# Nanobody variants against an HPt domain-containing protein

A helical glycine, with no side chain to cover its backbone, marked the modelled binding site on this HPt domain-containing protein from Planctomycetota. The helices around it presented both hydrophobic and charged residues. All structures and outcomes described here came from prediction rather than measurement, and real binding may differ.

Target sequence: MNAKSDMSKLSSEQRQRFASAIERVGDDEDILIVLAEMASEDAPVLMKKLEGEISNGFFDAAAQTAHALKGLLSTFETGEPVEGLQSLIDSARQGDEKETTQLFNSLKPELLNLVDLVSQLP

Starting nanobody: DVQLVESGGGLVQAGGSLRLSCAASGFTFEVHFAYWGRQAPGKGREWVSGIVYVPGTTAYASSVKGRFTISRDNAKNTLYLQMNNLKPEDTALYYCARQTWSSEDGEKEVELHWGQGTQVTVSS

The two are predicted to dock like this:
């Protein structure tokens, strides 16, 4: 029932990569693991939705989706690539098609990598 | 300083229901994540349910899934836990926690805040 009895479910590499995130949740790795499960379900869907909205020129919708993605991932990373989502949000709100597309294309590989790392937390 | 105050606890018969509230007062910025935890007598702390405010994703511990529902009212700055079909093993001190963003000085700071808790006692 209380699966938290299992100590140290995270690898040394995972603890190092997410050390700041662990600190932000009060050093409670079980809280981080729950948040990772939540993000792993939603982040891939939001990534696909954001890409489609940018491709179709729906920039107000893209700003909303990027905001949701930023909120979800901010648990795990407050720097890049998550910080770059704010620039994307701002650009999309201004309707800047060229800048929004360029920002998304530059952020996408790093966002996908972060989502993959988060999804591998137990 | 943000202050979190839980309420709604009490004594209830097994099978009954309670609704817990966690009201925030004081200076609050954007709430990022909030959750309910509990601590039963003689046991360590247990995570119960949480919500990521944007986009509103919820999760539950397996022991309460289907019986408890987390929700929020952003206008009232309040987090809720609806507890149905209560069991004696749900007896615990229930507390809420919030992770917020602070944007003072133009930089975002992440803060974690806890309440003092509200007692739930479920008699058999």

Residues are numbered sequentially along each chain, not by an antibody scheme. Target residues are identified as such, and all others belong to the nanobody.

## 1. I51W/V110D

I51 in CDR2 grazed target M38, and V110 in CDR3 rested against target R24. The candidate ranked far lower than the starting design and could not be placed reliably on the target. The bulky tryptophan may have disturbed CDR2, or aspartate may have removed useful nonpolar contact with the arginine side chain.

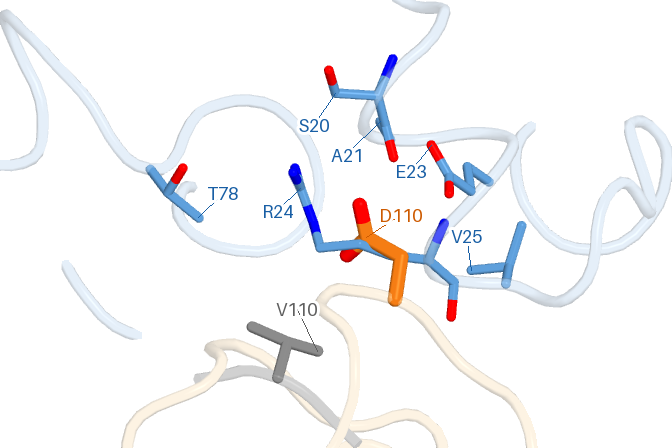
V110D laid onto the earlier pose near target R24, V25 and T78, with the old side chain gray, the new one orange and target residues blue. The close-ups each come from a single predicted structure, whose polar contacts are dashed; the text counts only contacts that most of the models share.

## 2. G50N/L112P

G50 in CDR2 lay at the edge of target M38, while L112 in CDR3 met target V25. Computed binding fell sharply, and no dependable complex emerged. Proline could have distorted CDR3, or asparagine could have crowded the space that glycine left open.

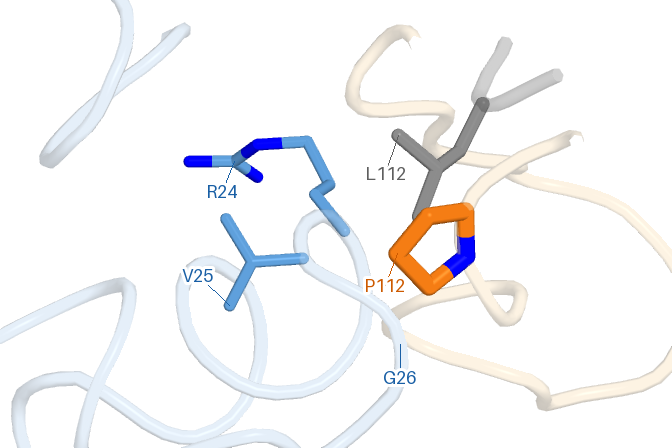
L112P laid onto the earlier pose beside target R24, V25 and G26.

## 3. Y35W

Y35 in CDR1 lay against target I31. Replacing it left the ranking essentially unchanged, so tyrosine was retained. Tryptophan touched the same residue, suggesting that either aromatic ring could cover this hydrophobic spot.

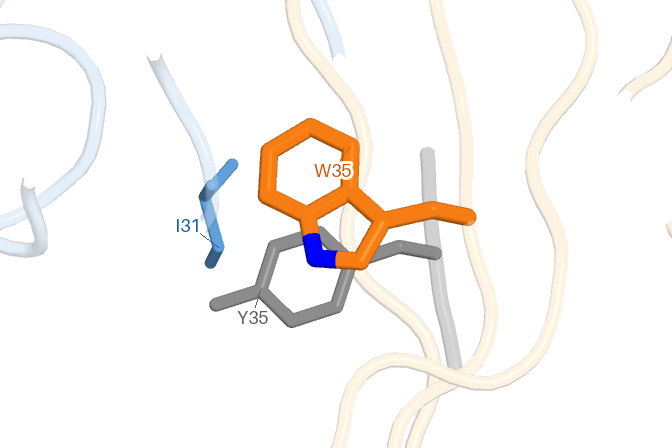
Y35W beside target I31.

## 4. F33V/I51Q

F33 in CDR1 contacted target L35, and I51 only brushed target M38. These mutations were predicted to weaken binding. The resulting pose was uncertain, but the loss of an aromatic ring and the introduction of a polar group at position 51 were both plausible causes.

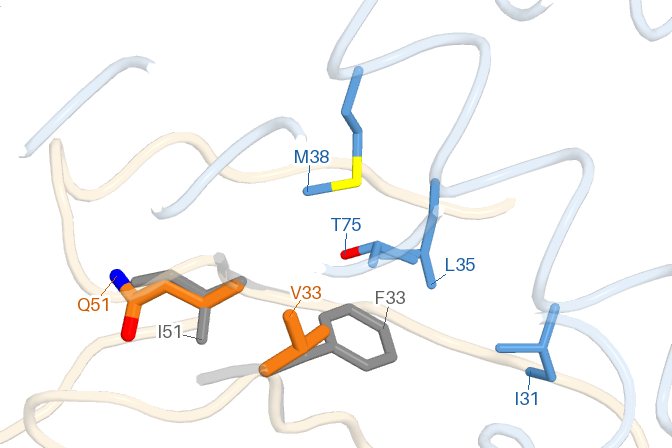
F33V/I51Q laid onto the earlier pose near target I31, L35, M38 and T75.

## 5. T57P/L112K

T57 in CDR2 sat against target D42 and hydrogen-bonded to it, while L112 touched target V25. The pair was expected to hurt substantially, and it yielded no reliable binding geometry. Proline lacked the hydroxyl for that bond, and lysine brought a charge to a hydrophobic contact; either could have been responsible.

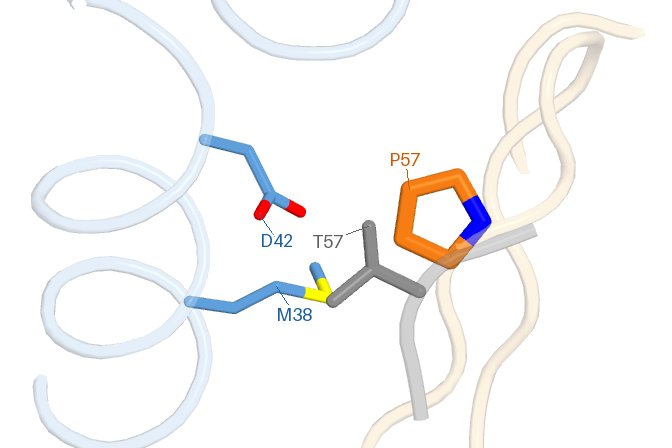
T57P near target M38 and D42.

## 6. T57F

This candidate changed only the threonine bonded to target D42. It ranked lower than the starting design. Although its placement was uncertain, the result suggested that a small hydrogen-bond donor suited this acidic neighbour better than a large nonpolar ring.

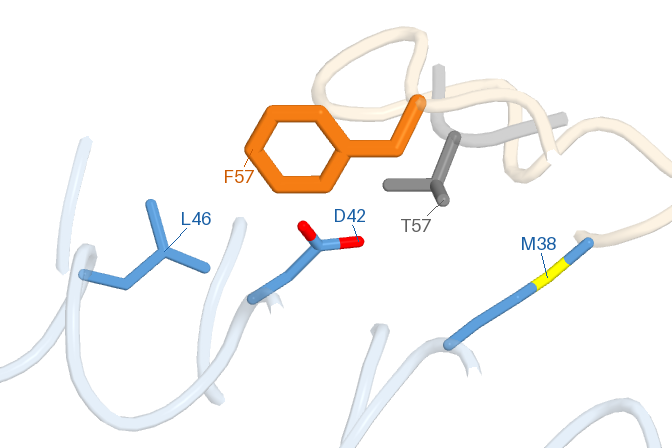
T57F near target M38, D42 and L46.

## 7. T57E/K108D

Acidic residues replaced T57, the partner of target D42, and K108 in CDR3, which lay close to the like-charged target K70. Computed binding went down, with no trustworthy pose to inspect. Repulsion between E57 and target D42 may have outweighed any benefit of reversing the charge at position 108.

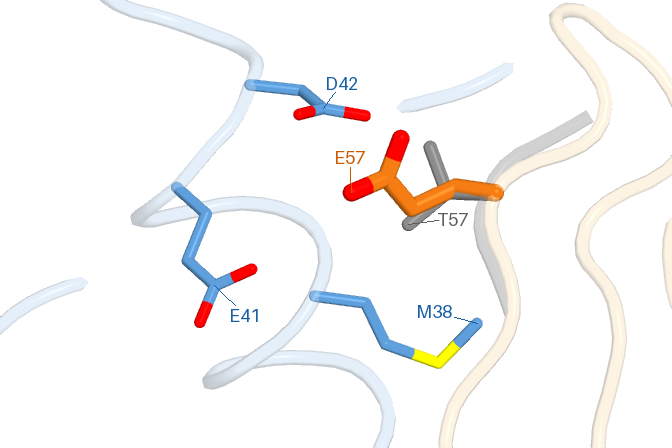
T57E laid onto the earlier pose near target M38, E41 and D42.

## 8. K108I

Here the lysine beside target K70 was replaced on its own. The candidate ranked far higher and became the best design so far. I108 nestled against target K70, T78 and V82. Nearby, S103 gained a hydrogen bond to target K70, and W101 exchanged contact with target S74 for target H67. Relief of charge repulsion probably let CDR3 settle against this surface, perhaps aided by the new nonpolar contacts.

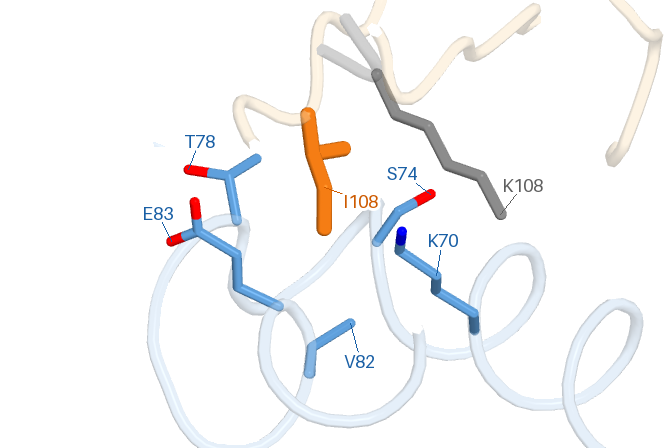
K108I near target K70, T78 and V82, with the old binder laid onto the new pose.

## 9. Q99W

Q99 in CDR3 hydrogen-bonded to the backbone of target R24 and to target T75, against which it also rested. Tryptophan was predicted to weaken binding greatly and was not kept. It touched target R24, V25, L35 and T75, and S103 gained a bond to target Q86, but both glutamine hydrogen bonds disappeared. The large ring may have fitted this space poorly despite reaching more neighbours.

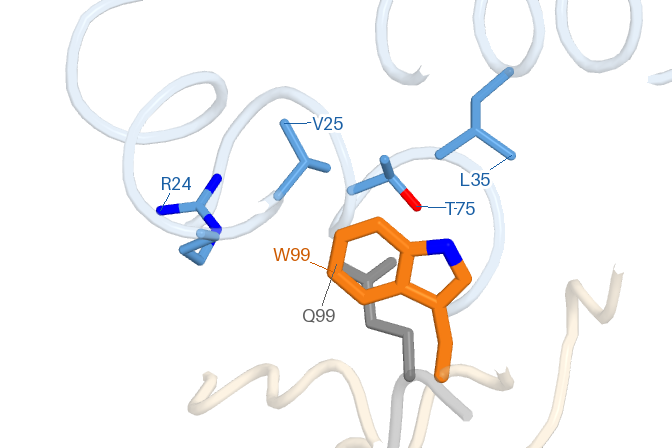
Q99W among target R24, V25, L35 and T75.

## 10. H32I/P55L

H32 in CDR1 covered target G71, the helical glycine, and target L72, while P55 in CDR2 touched target D42. Computed binding went up, and both mutations were carried forward. I32 stayed over target G71. L55 kept the contact with target D42 and extended to target V45 and L46, and V54 also reached target L46. Broader hydrophobic coverage was a likely reason, although neither mutation was tested alone.

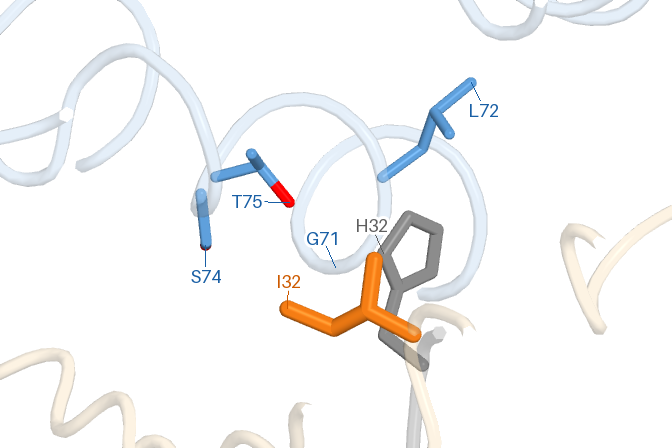
H32I near target G71, L72, S74 and T75.

## 11. V52S/Q99I

V52 in CDR2 leaned on target M38, and Q99 still bonded to target T75 and the target R24 backbone. Together the mutations were expected to help, making this the best design so far. S52 formed a hydrogen bond to target D42, and I99 met target L35. T57 gained contact with target E41, I108 traded target V82 for target S74, and V54 left target A68.

A hydroxyl beside an acid and a moderately sized hydrophobe beside a leucine were both reasonable matches, so either might explain the gain. The glutamine's hydrogen bonds appeared dispensable in this combination.

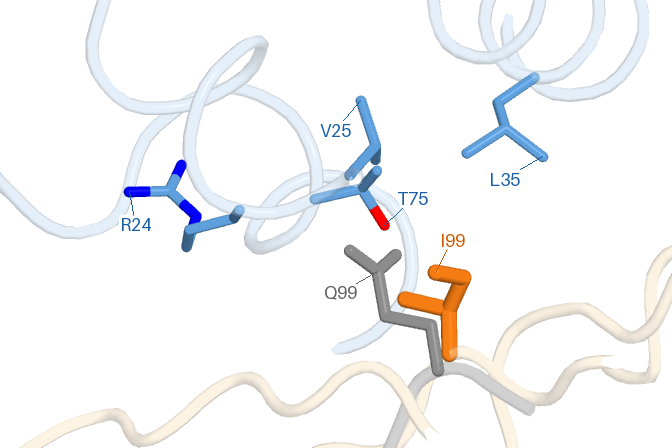
Q99I among target R24, V25, L35 and T75.

## 12. Y35N/T57S

Y35 contacted target I31, while T57 touched target M38 and E41 and bonded to target D42. The candidate ranked about level with the best design so far and was not adopted. N35 made only glancing contacts, whereas S57 stayed against target M38 and bonded to both acids. Target D28 gained a salt bridge with framework R45 and a hydrogen bond with W47, but V110 lost target R24. New polar interactions may have offset the reduced packing.

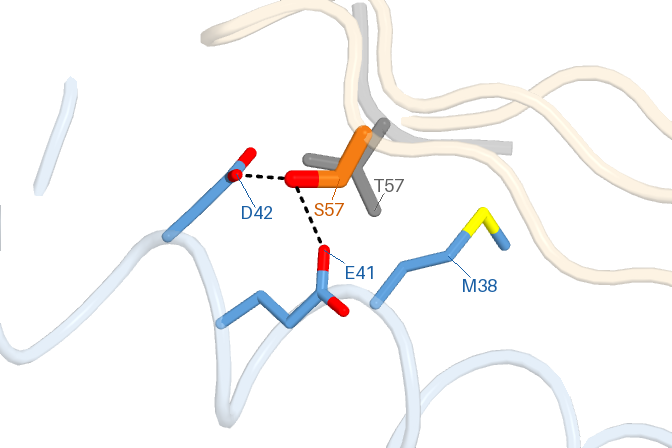
T57S beside target M38, E41 and D42.

## 13. G50A/T58V

G50 and T58 in CDR2 both made marginal contact with target M38. Computed binding hardly moved, and neither mutation was retained. The added methyl of A50 pressed against that methionine, V58 remained peripheral, and T57 lost contact with target E41. Position 50 apparently had room for a small side chain.

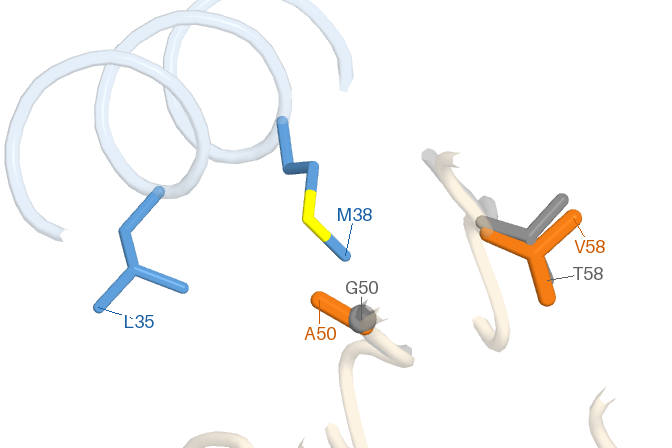
G50A/T58V near target L35 and M38.

## 14. A59H/I108S

A59 in CDR2 touched target M38, and I108 lay across target K70, S74 and T78. The pair was expected neither to help nor to hurt, leaving the best design so far in place. H59 contacted target V34, E37 and M38 and hydrogen-bonded to the glutamate. S108 bonded to target S74 while still touching target T78, and the G106 backbone bonded to target K70. Either these gains compensated for the lost isoleucine, or position 108 mainly needed to be uncharged.

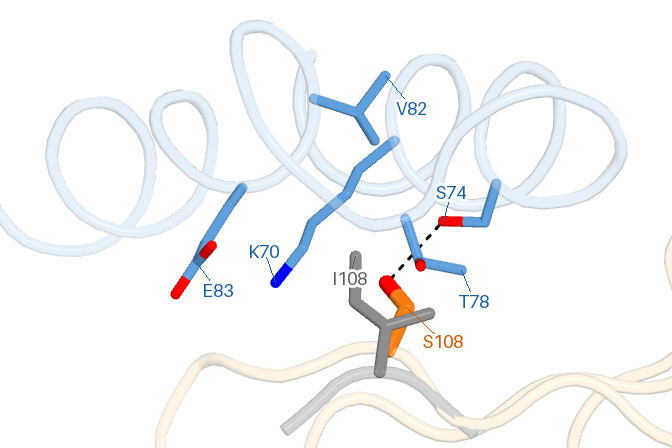
I108S near target K70, S74 and T78.

## 15. I32Q/F33M

I32 lay over target G71 and L72, and F33 spanned target L35, M38, L72 and T75. This candidate ranked lower and was set aside. Q32 hydrogen-bonded to target T75 and the backbone of target G71 and L72, but M33 reached only target L35 and M38. T57, A59 and I108 also lost contacts. The new bonds may not have repaid the cost of burying a polar amide or giving up the aromatic ring.

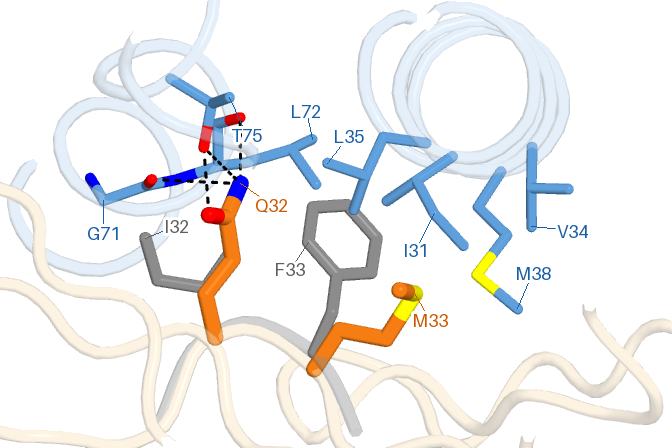
I32Q/F33M near target L35, M38, G71, L72 and T75.

## 16. G50S/I108V

G50 skimmed target M38, while I108 contacted target K70, S74 and T78. Predicted binding stayed about the same, and the mutations were not carried forward. S50 met target M38, V108 retained only target T78, and T57 no longer rested on target M38 or E41. Tolerance of the shorter valine again suggested that removing the positive charge at position 108 mattered more than its exact packing.

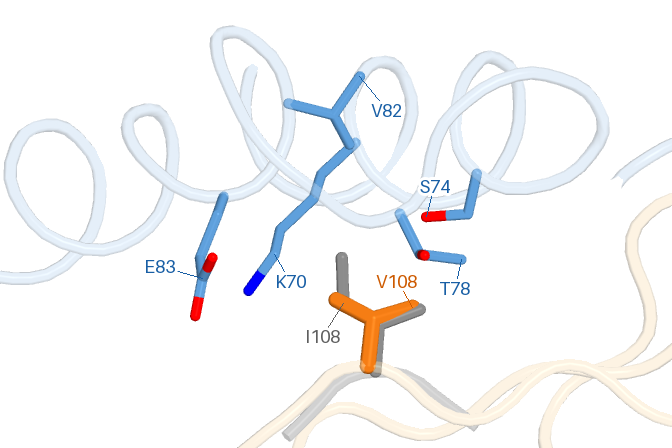
I108V near target K70, S74 and T78.

## The best design and what the predictions favored

Candidate 11 was the best overall. It carried H32I/V52S/P55L/Q99I/K108I and ranked far higher than the start, with a confidently predicted interface.

Final nanobody: DVQLVESGGGLVQAGGSLRLSCAASGFTFEVIFAYWGRQAPGKGREWVSGISYVLGTTAYASSVKGRFTISRDNAKNTLYLQMNNLKPEDTALYYCARITWSSEDGEIEVELHWGQGTQVTVSS

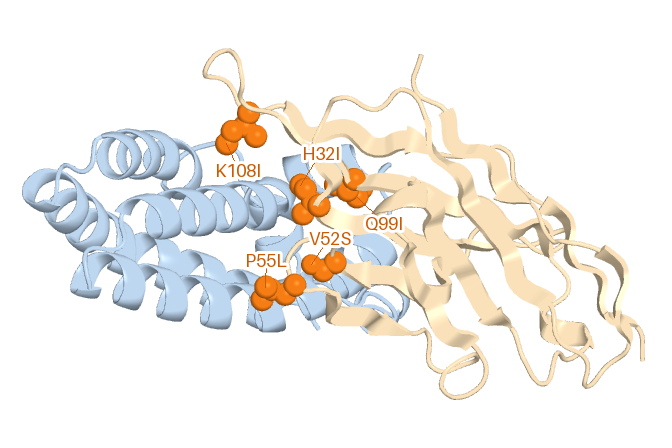
The final complex, with the target pale blue, the nanobody pale orange and side chains that differ from the start as orange spheres.

The predictions favored hydrophobic coverage of the target helices: I32 over target G71 and L72, F33 and I99 against target L35, and V54 and L55 against target L46. At target D42, they favored small hydroxyl-bearing residues, with serine at position 52 and threonine or serine at 57. Most of these preferences rested on paired mutations. The clearest single gain came from replacing the lysine beside target K70 with an uncharged residue at position 108, where isoleucine helped alone and valine and serine were tolerated in pairs.

Aromatic residues completed the modelled interface, with Y35 and W47 on target I31 and W101 across target H67, K70 and G71, alongside nonpolar V110 and L112 at target R24 and V25. The predictions argued against lysine at 108 and large rings at 57 or 99. Less directly, they disfavored proline or charged residues at 57 and 112, aspartate at 110, replacement of I51 and loss of the F33 ring.